# Mutations in a minibinder designed against RimM

The starting design was a 63-residue minibinder with two helices joined by an acidic loop, modelled against the ribosome maturation factor RimM from Chitinophagaceae.

Target sequence: MPEYFNTGKIVATFGLHGEIILLHKTGQADAFKDIRTVFIEEKQHSFIPYFIESNRIRNQEEVYLKLEGIQTKEGAAKLLRKQVYLDEDNFRKIVSPDSVLFYLGFKVADKAAGIIGRVAEVVELPAQLLLKVHQNDTELLIPLNSNTLQQIDKNNKIIHVILPDGLLDVYRK

Starting binder sequence: DIAGMPEKQFAKLFVMVMKLVVKYYAGDDDDDDDDEEELTEEQKAELLNLLNDMNKEWAKRNQ

Modelled complex:
């Protein structure tokens, strides 16, 4: 299970006193109203906690954040383009079931192979999804559409699929 | 023509097409680590059509 879940990206600074604008994919405009801590990836797998002093809605997908310790425009600018993460508990509280992010961290179970890993990323395409699933050190791409989807078990966080014969073997060496 | 393709070859192509779609259509590749121009909208549509065709062929094989 991943420790942190990507919710969005810092896209702009605002004002002179260190506010930032977060573009998020949570599916809820007020997602961050009760969030007190976010994690920002500084390097691969290096997540730095930042405490939220205040926040306010900009629009349906953007929120202004004031982070503790970030007090100038120059300080805020250093955070531009960085990905913003939440711990699991906060992520599950705020991400809408209608968001593609909802399925992050779900197990994927193939009818023939059983559990193959957890969803690390969801790639949204017209009329279908591709799931990026990590199995040990290998990244698998799993098609999710009406032909492959068997069932989604939201209570146990499992996506049941039926994959083309031999698909998983392409990844195994 | 994918309808006559052996199962192992079909699976390899399926994975290759998915990787290409991720790279060129919806990948989060900001690094500019290759100089390839982004595909045209027509070329992206051709990749998606191929992926859809492979999904349909797989469904036929499993009936």
């Amino acid at each position: 299970m991943p420790e942190y879940f990507n919710t969005g990206k810092i896209v702009a600074t605002f004002g002179l006193h260190g506010e930032i604008i977060l573009l998020h994919k949570t599916g809820q405009a007020d997602a961050f109203k009760d969030i007190r801590t976010v994690f920002i990836e500084e390097k691969q797998h290096s997540f730095i906690p930042y405490f939220i002093e205040s926040n306010r809605i900009r629009n349906q997908e953007e929120v202004y954040l004031k982070l503790e310790g970030i007090q100038t425009k120059e300080g805020a600018a250093k955070l531009l383009r960085k990905q913003v993460y939440l711990d699991e508990d906060n992520f599950r509280k705020i991400v809408s079931p209608d968001s593609v992010l909802f399925y992050l961290g779900f197990k994927v179970a193939d009818k023939a192979a059983g559990i193959i890993g957890r969803v690390a990323e969801v790639v949204e395409l017209p009329a279908q999804l591709l799931l990026k699933v990590h199995q040990n050190d290998t990244e698998l791409l799993i098609p999710l559409n009406s032909n492959t989807l068997q069932q989604i078990d939201k209570n146990n966080k499992i996506i049941h699929v039926i994959l083309p014969d031999g698909l998983l073997d392409v990844y195994r060496k | 023509d994918i309808a006559g393709m052996p199962e192992k070859q079909f699976a390899k192509l399926f994975v290759m097409v998915m990787k290409l779609v991720v790279k060129y259509y919806a990948g989060d590749d900001d690094d500019d680590d290759d100089d390839e121009e982004e595909l045209t909208e027509e070329q992206k549509a051709e990749l998606l059509n191929l992926l859809n065709d492979m999904n349909k062929e797989w469904a036929k094989r499993n009936q």

All structures were predicted, and each effect was computed by comparing modelled interfaces rather than measured.

Helix 1 of the binder laid Phe14, Val15, Met18, Val21 and Val22 across a hydrophobic surface of RimM, formed mainly by strand residues Val123, Leu125, Leu130, Leu141 and Pro143 and helical residues Leu167, Val170 and Tyr171. Helix 2 met a more polar region around target Gln128, Asn145 and Asn147 and reached Pro164.

Each mutant was compared with the template, the best design up to that point. Mutated positions always belong to the binder, and their contact partners to RimM.

## 1. Tyr25→Arg + Asn55→Thr

Tyr25, in the loop, rested on Leu125. Asn55, in helix 2, hydrogen-bonded to Gln128 and Asn145 and made a backbone hydrogen bond with Asn147. The pair was predicted to strengthen the interaction, and this mutant became the template.

Arg25 formed a salt bridge with Glu121 and lay against Val123, while Thr55 kept only the Gln128 bond. Arginine plausibly suited a site where an acid borders a hydrophobic patch, although neither mutation was examined alone.

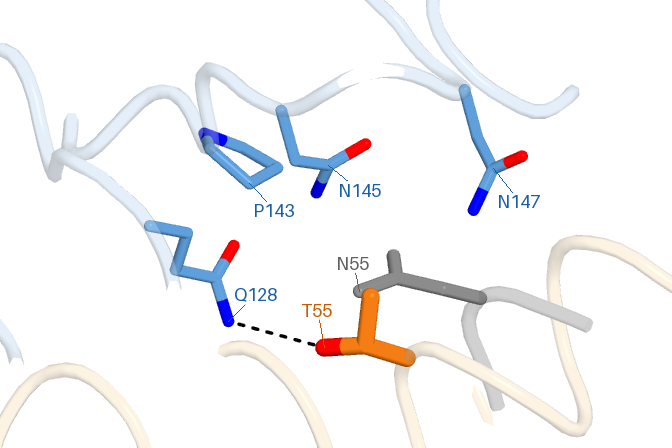
Asn55→Thr near Gln128, Asn145 and Asn147, with the old side chain gray, the new one orange and target residues blue. These views use one predicted model apiece and draw its polar contacts as dashes; some don't hold up in repeat predictions, and the text doesn't count them.

## 2. Glu7→Lys + Arg25→Tyr + Asn52→Gly + Thr55→Tyr

Glu7 in helix 1 grazed Asp165, and Asn52 in helix 2 grazed Ala127 and Gln128. Arg25 paired with Glu121, and Thr55 bonded to Gln128. Together, the mutations likely disfavored complex formation by a wide margin.

Lys7 gained a salt bridge with Asp165, and Tyr55 kept the Gln128 bond while contacting Pro143 and Asn145. However, Tyr25 returned to Leu125 and Gly52 made no stable contact. Losing the Glu121 pairing and placing flexible glycine in a helix may have outweighed the additions.

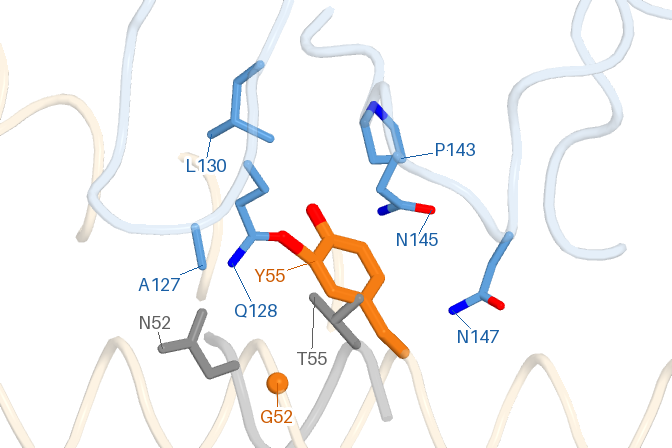
Thr55→Tyr and Asn52→Gly near Ala127, Gln128, Pro143 and Asn145.

## 3. Glu7→Asn + Asp28→Glu

Glu7 lay just within reach of Asp165, and loop residue Asp28 had no lasting partner. If tested, this mutant would be expected to come out about level with the template, which was retained.

Neither new residue engaged RimM, suggesting that the like charges of Glu7 and Asp165 had cost little.

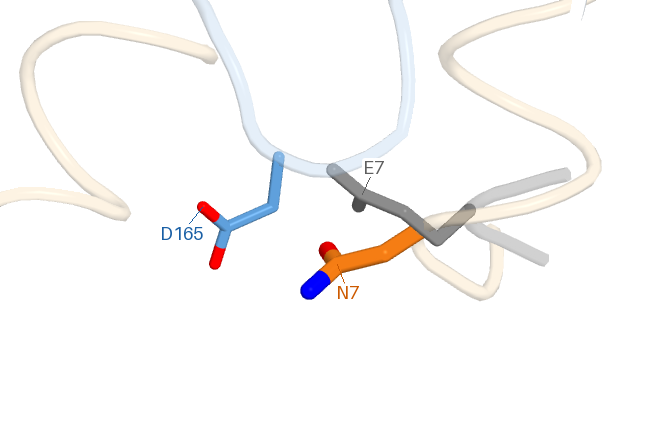
Glu7→Asn beside Asp165.

## 4. Glu7→Gln + Thr40→Ser

Glu7 had only its marginal contact with Asp165, and Thr40 in the loop had none. The computed verdict was an equivalent binder, and the template stood.

Gln7 hydrogen-bonded to the backbone of Asp165, while Ser40 stayed clear of the target. A peripheral hydrogen bond probably offered little over bonding to water.

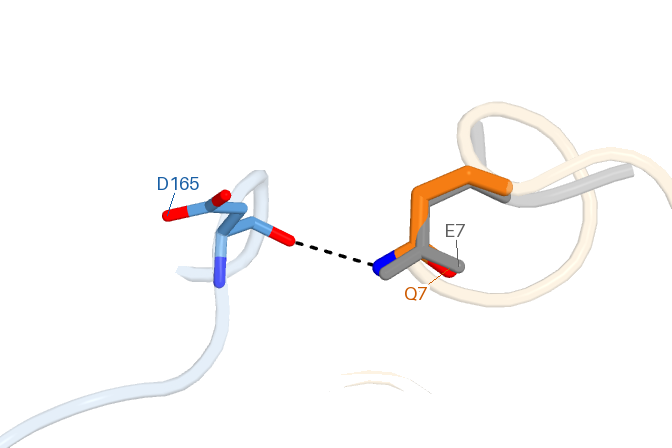
Glu7→Gln beside Asp165.

## 5. Ala11→Leu + Lys19→Arg + Asp28→Glu + Trp58→Met

In helix 1, Ala11 skimmed Gly166, Leu167 and Val170, and Lys19 leaned on Leu141. Asp28 was free of the target, and Trp58 in helix 2 covered Pro164 and Leu167. With these mutations the complex was predicted to be more stable, and all four were carried into the new template.

Leu11 settled against Gly166 and Leu167, and Arg19 reached Tyr171 as well as Leu141. Met58 retained Pro164, and Glu28 remained unengaged. Fuller coverage of the target's helical patch was a plausible cause, but the individual contributions were unresolved.

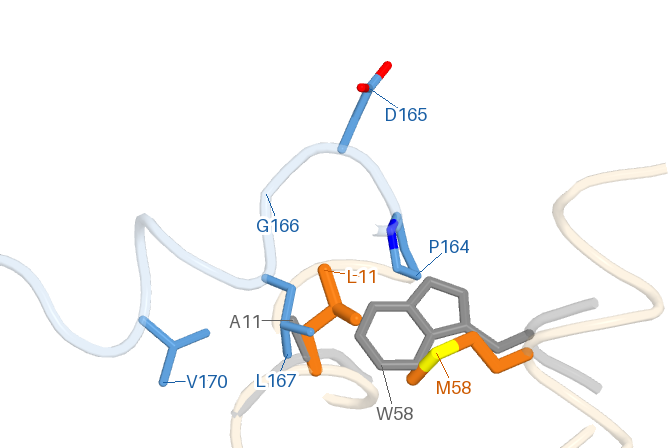
Ala11→Leu and Trp58→Met near Pro164, Gly166, Leu167 and Val170.

## 6. Met58→Phe + Ala59→His

Met58 rested on Pro164 and Ala59 on Asn147. Modelled target engagement was reduced relative to the template, and the pair was dropped.

Phe58 added Thr148 and His59 hydrogen-bonded to Asn147, but binder Leu48 lost Leu125. The two rings may have displaced helix 2; the local contacts alone did not explain the decline.

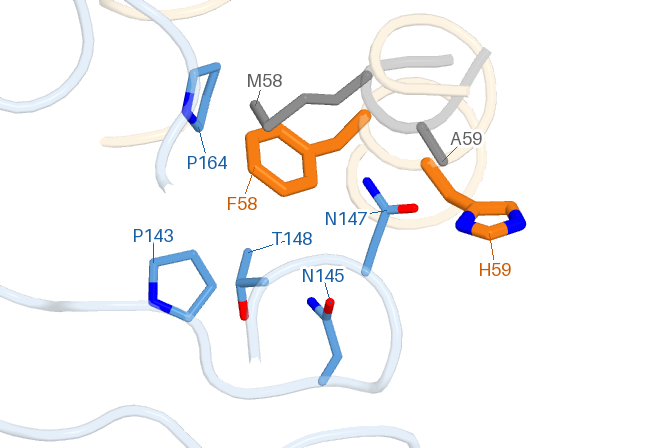
Met58→Phe and Ala59→His near Asn147, Thr148 and Pro164.

## 7. Asp33→Glu + Lys56→Ala

Neither Asp33 in the loop nor Lys56 in helix 2 consistently touched RimM. The mutations left the predicted interaction essentially unchanged and were not kept.

Both replacements also lay outside the interface, which probably explained the tolerance. Binder Leu48 picked up Pro126 without evident benefit.

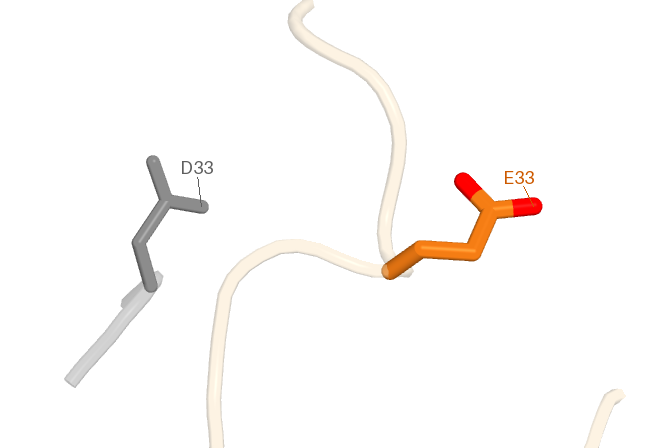
Asp33→Glu, with the old binder laid onto the new pose and no target residue close enough to draw.

## 8. Arg19→Lys + Arg25→Tyr + Glu28→Asp + Met58→Trp

These mutations restored four starting residues. Arg19 had contacted Leu141 and Tyr171, Arg25 Glu121 and Val123, and Met58 Pro164, while Glu28 had no partner. The combination likely disfavored complex formation strongly and was rejected.

Lys19 kept both contacts and Trp58 added Asn147 and Thr148, but Tyr25 exchanged its partners for Leu125. Binder Phe14 also left Pro143, and Asn62 left Pro164. The missing salt bridge and a shift around the bulky tryptophan were both possible causes.

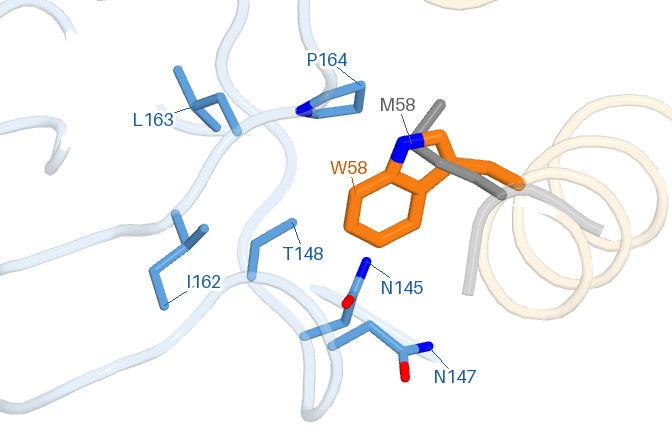
Met58→Trp near Asn147, Thr148 and Pro164.

## 9. Val15→Thr + Thr55→Gln + Met58→Phe + Asn62→Ile

Val15 sat against Val170 and Tyr171, Thr55 bonded to Gln128, and Met58 and Asn62 shared Pro164. In a test, this mutant would be expected to fall far behind the template, which stayed in place.

Thr15 kept its neighbors but brought a hydroxyl into a hydrophobic patch, probably at a desolvation cost. Gln55 switched to Asn145, Phe58 added Thr148, and Ile62 moved to Asn147. Binder Leu48 again lost Leu125, and Arg25 lost Val123, suggesting a wider disturbance.

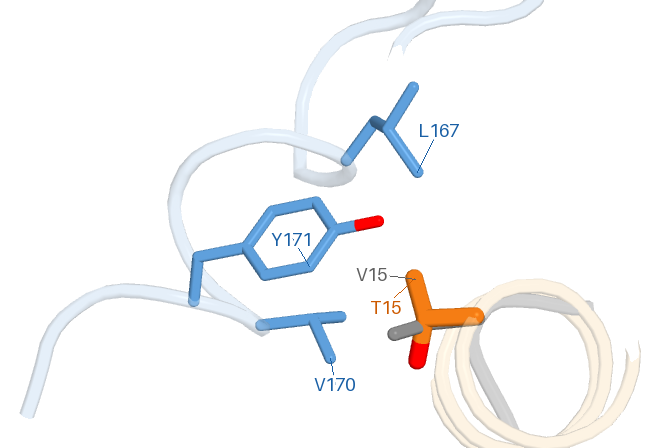
Val15→Thr near Leu167, Val170 and Tyr171.

## 10. Gln43→Glu + Glu46→Gln

Both positions lay in helix 2 without stable target contacts. The mutant was computed to be an equivalent binder and was not adopted.

The new residues were equally unengaged, and moving a charge along the helix apparently mattered little.

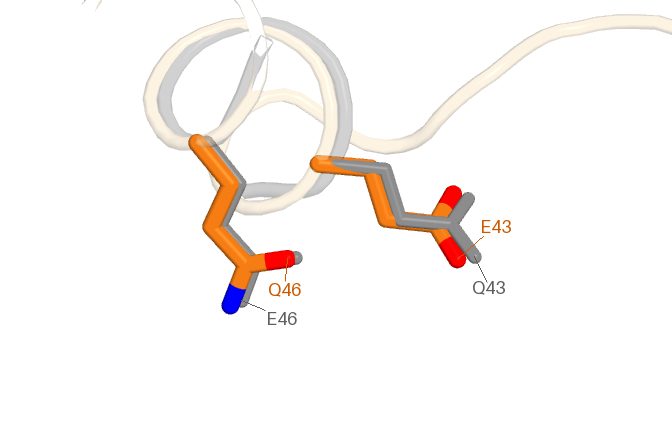
Gln43→Glu and Glu46→Gln, with no target residue near enough to show.

## 11. Asp1→Ser + Asn62→Gln

Asp1 had no partner, and Asn62, at the end of helix 2, touched Pro164. The modelled complex was about as stable as before, so the template was unchanged.

Ser1 remained free and Gln62 preserved the Pro164 contact, which seemed to accept either amide.

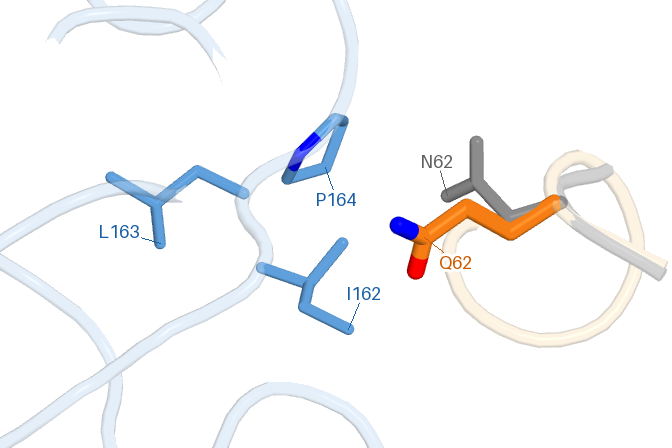
Asn62→Gln near Ile162, Leu163 and Pro164.

## 12. Phe14→Leu + Arg19→Lys + Leu48→Phe + Leu51→Ala

Phe14 lay on Pro143, and Arg19 on Leu141 and Tyr171. In helix 2, Leu48 contacted Leu125, while Leu51 brushed Leu125, Gln128 and Leu130. The set greatly weakened the predicted interaction and was discarded.

Leu14 only grazed Leu167, Lys19 lost Tyr171, Phe48 disengaged, and Ala51 barely reached Gln128. Binder Arg25 traded its salt bridge for a hydrogen bond to the Glu124 backbone. Thinner hydrophobic packing under both helices probably contributed.

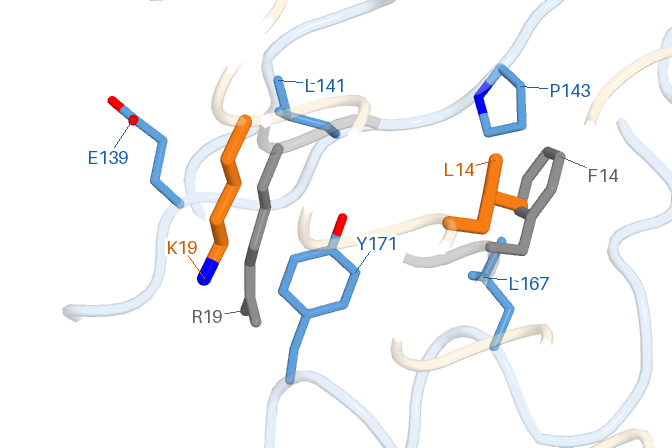
Arg19→Lys and Phe14→Leu near Leu141, Pro143, Leu167 and Tyr171.

## 13. Glu7→Asn + Lys12→Gln

Glu7 was marginally near Asp165, and Lys12 in helix 1 leaned on Val170. These mutations likely left complex formation unaffected, and neither was carried forward.

Asn7 stayed peripheral and Gln12 maintained the Val170 contact, suggesting that the lysine's carbon chain mattered more than its charge.

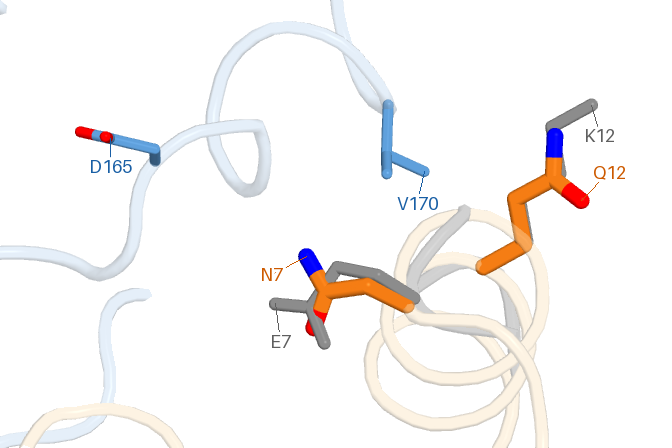
Lys12→Gln and Glu7→Asn near Val170 and Asp165.

## 14. Val22→Pro + Met58→Leu

Val22, late in helix 1, bridged Val123 and Leu141, and Met58 touched Pro164. This mutant would be expected to test behind the template and was set aside.

Pro22 kept Val123 but exchanged Leu141 for Leu130, and binder Arg25 lost Val123. Proline lacks a backbone amide hydrogen and may have distorted the helix. Leu58 still touched Pro164, but an effect of its branched shape could not be excluded.

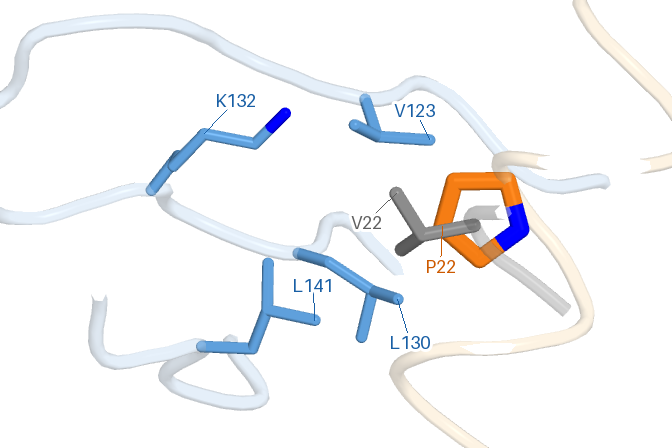
Val22→Pro near Val123, Leu130 and Leu141.

## 15. Leu11→Trp + Lys12→Arg

Leu11 covered Gly166 and Leu167, and Lys12 contacted Val170. The predicted verdict was a binder on a par with the template, which was kept.

Trp11 extended to Pro164, and binder Met58 gained Pro143 and Thr148, while Arg12 nearly left Val170. Position 11 evidently had room for a large ring, although any gain may have been offset at position 12.

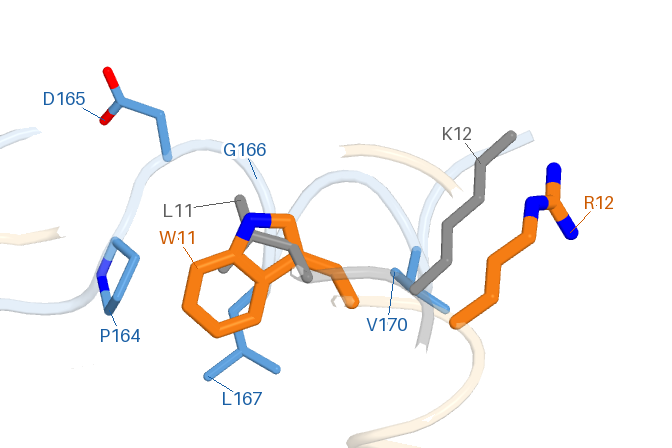
Leu11→Trp and Lys12→Arg near Pro164, Gly166, Leu167 and Val170.

## 16. Phe14→Leu + Arg19→Asp + Arg25→Leu + Thr55→His

Phe14 contacted Pro143, Arg19 Leu141 and Tyr171, Arg25 Glu121 and Val123, and Thr55 Gln128. The mutated complex was predicted to be much less stable, and the set was rejected.

His55 kept the Gln128 bond and reached Pro143, but Leu14 and Asp19 made only glancing contacts, and Leu25 made no stable one. Shortening three interface side chains and removing two positive charges near an acidic surface probably accounted for the loss.

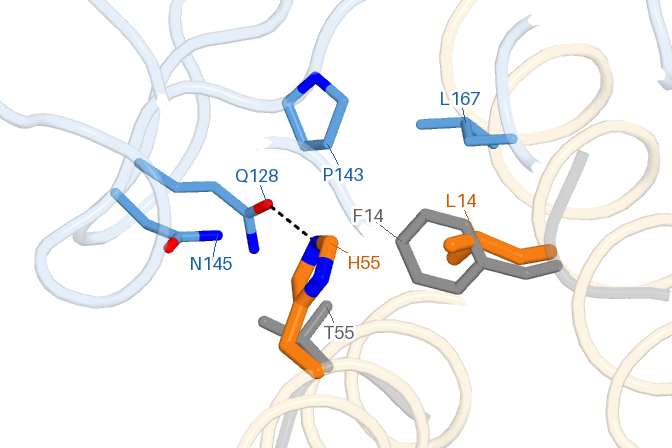
Thr55→His and Phe14→Leu near Gln128, Pro143, Asn145 and Leu167.

## Final design and target preferences

The best design was mutant 5, which differed from the start by Ala11→Leu + Lys19→Arg + Tyr25→Arg + Asp28→Glu + Asn55→Thr + Trp58→Met. Its interface was modelled with confidence, and it was predicted to bind far better than the starting design.

Final binder sequence: DIAGMPEKQFLKLFVMVMRLVVKYRAGEDDDDDDDEEELTEEQKAELLNLLNDMTKEMAKRNQ

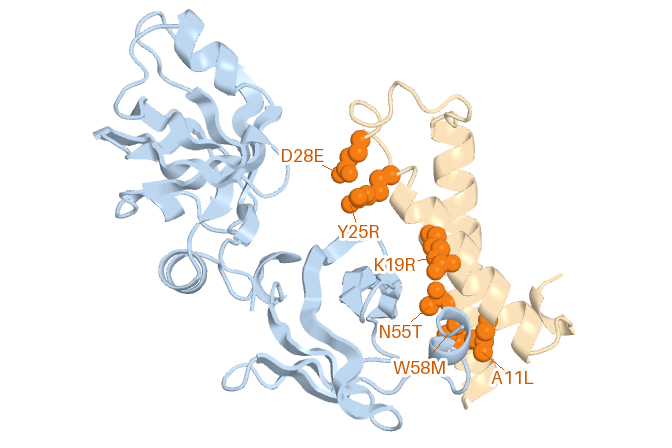
The whole final complex, with RimM pale blue, the binder pale orange and side chains that differ from the start as orange spheres.

The predictions favored a continuous hydrophobic face on binder helix 1: leucine or tryptophan at position 11 over target Gly166 and Leu167, Phe14 on Pro143, Val15 on Val170 and Tyr171, and Met18, Val21 and Val22 across the strands. Arginines were favored alongside this face, with Arg19 spanning Leu141 and Tyr171 and Arg25 pairing with Glu121. On helix 2, the preferred arrangement placed Leu48 on Leu125, a compact hydrogen-bonding Thr55 at Gln128, flexible Met58 on Pro164 and small Ala59 at Asn147.

Binder positions 1, 7, 12, 28, 33, 40, 43, 46, 56 and 62 tolerated at least some substitutions. The predictions argued against losing the Glu121 salt bridge, shrinking Phe14, making position 15 polar, introducing helical proline or glycine, or placing rings at positions 48, 55, 58 and 59. Because every mutant combined several mutations, these preferences remained inferences, and extra contacts alone were no guarantee of stronger predicted binding.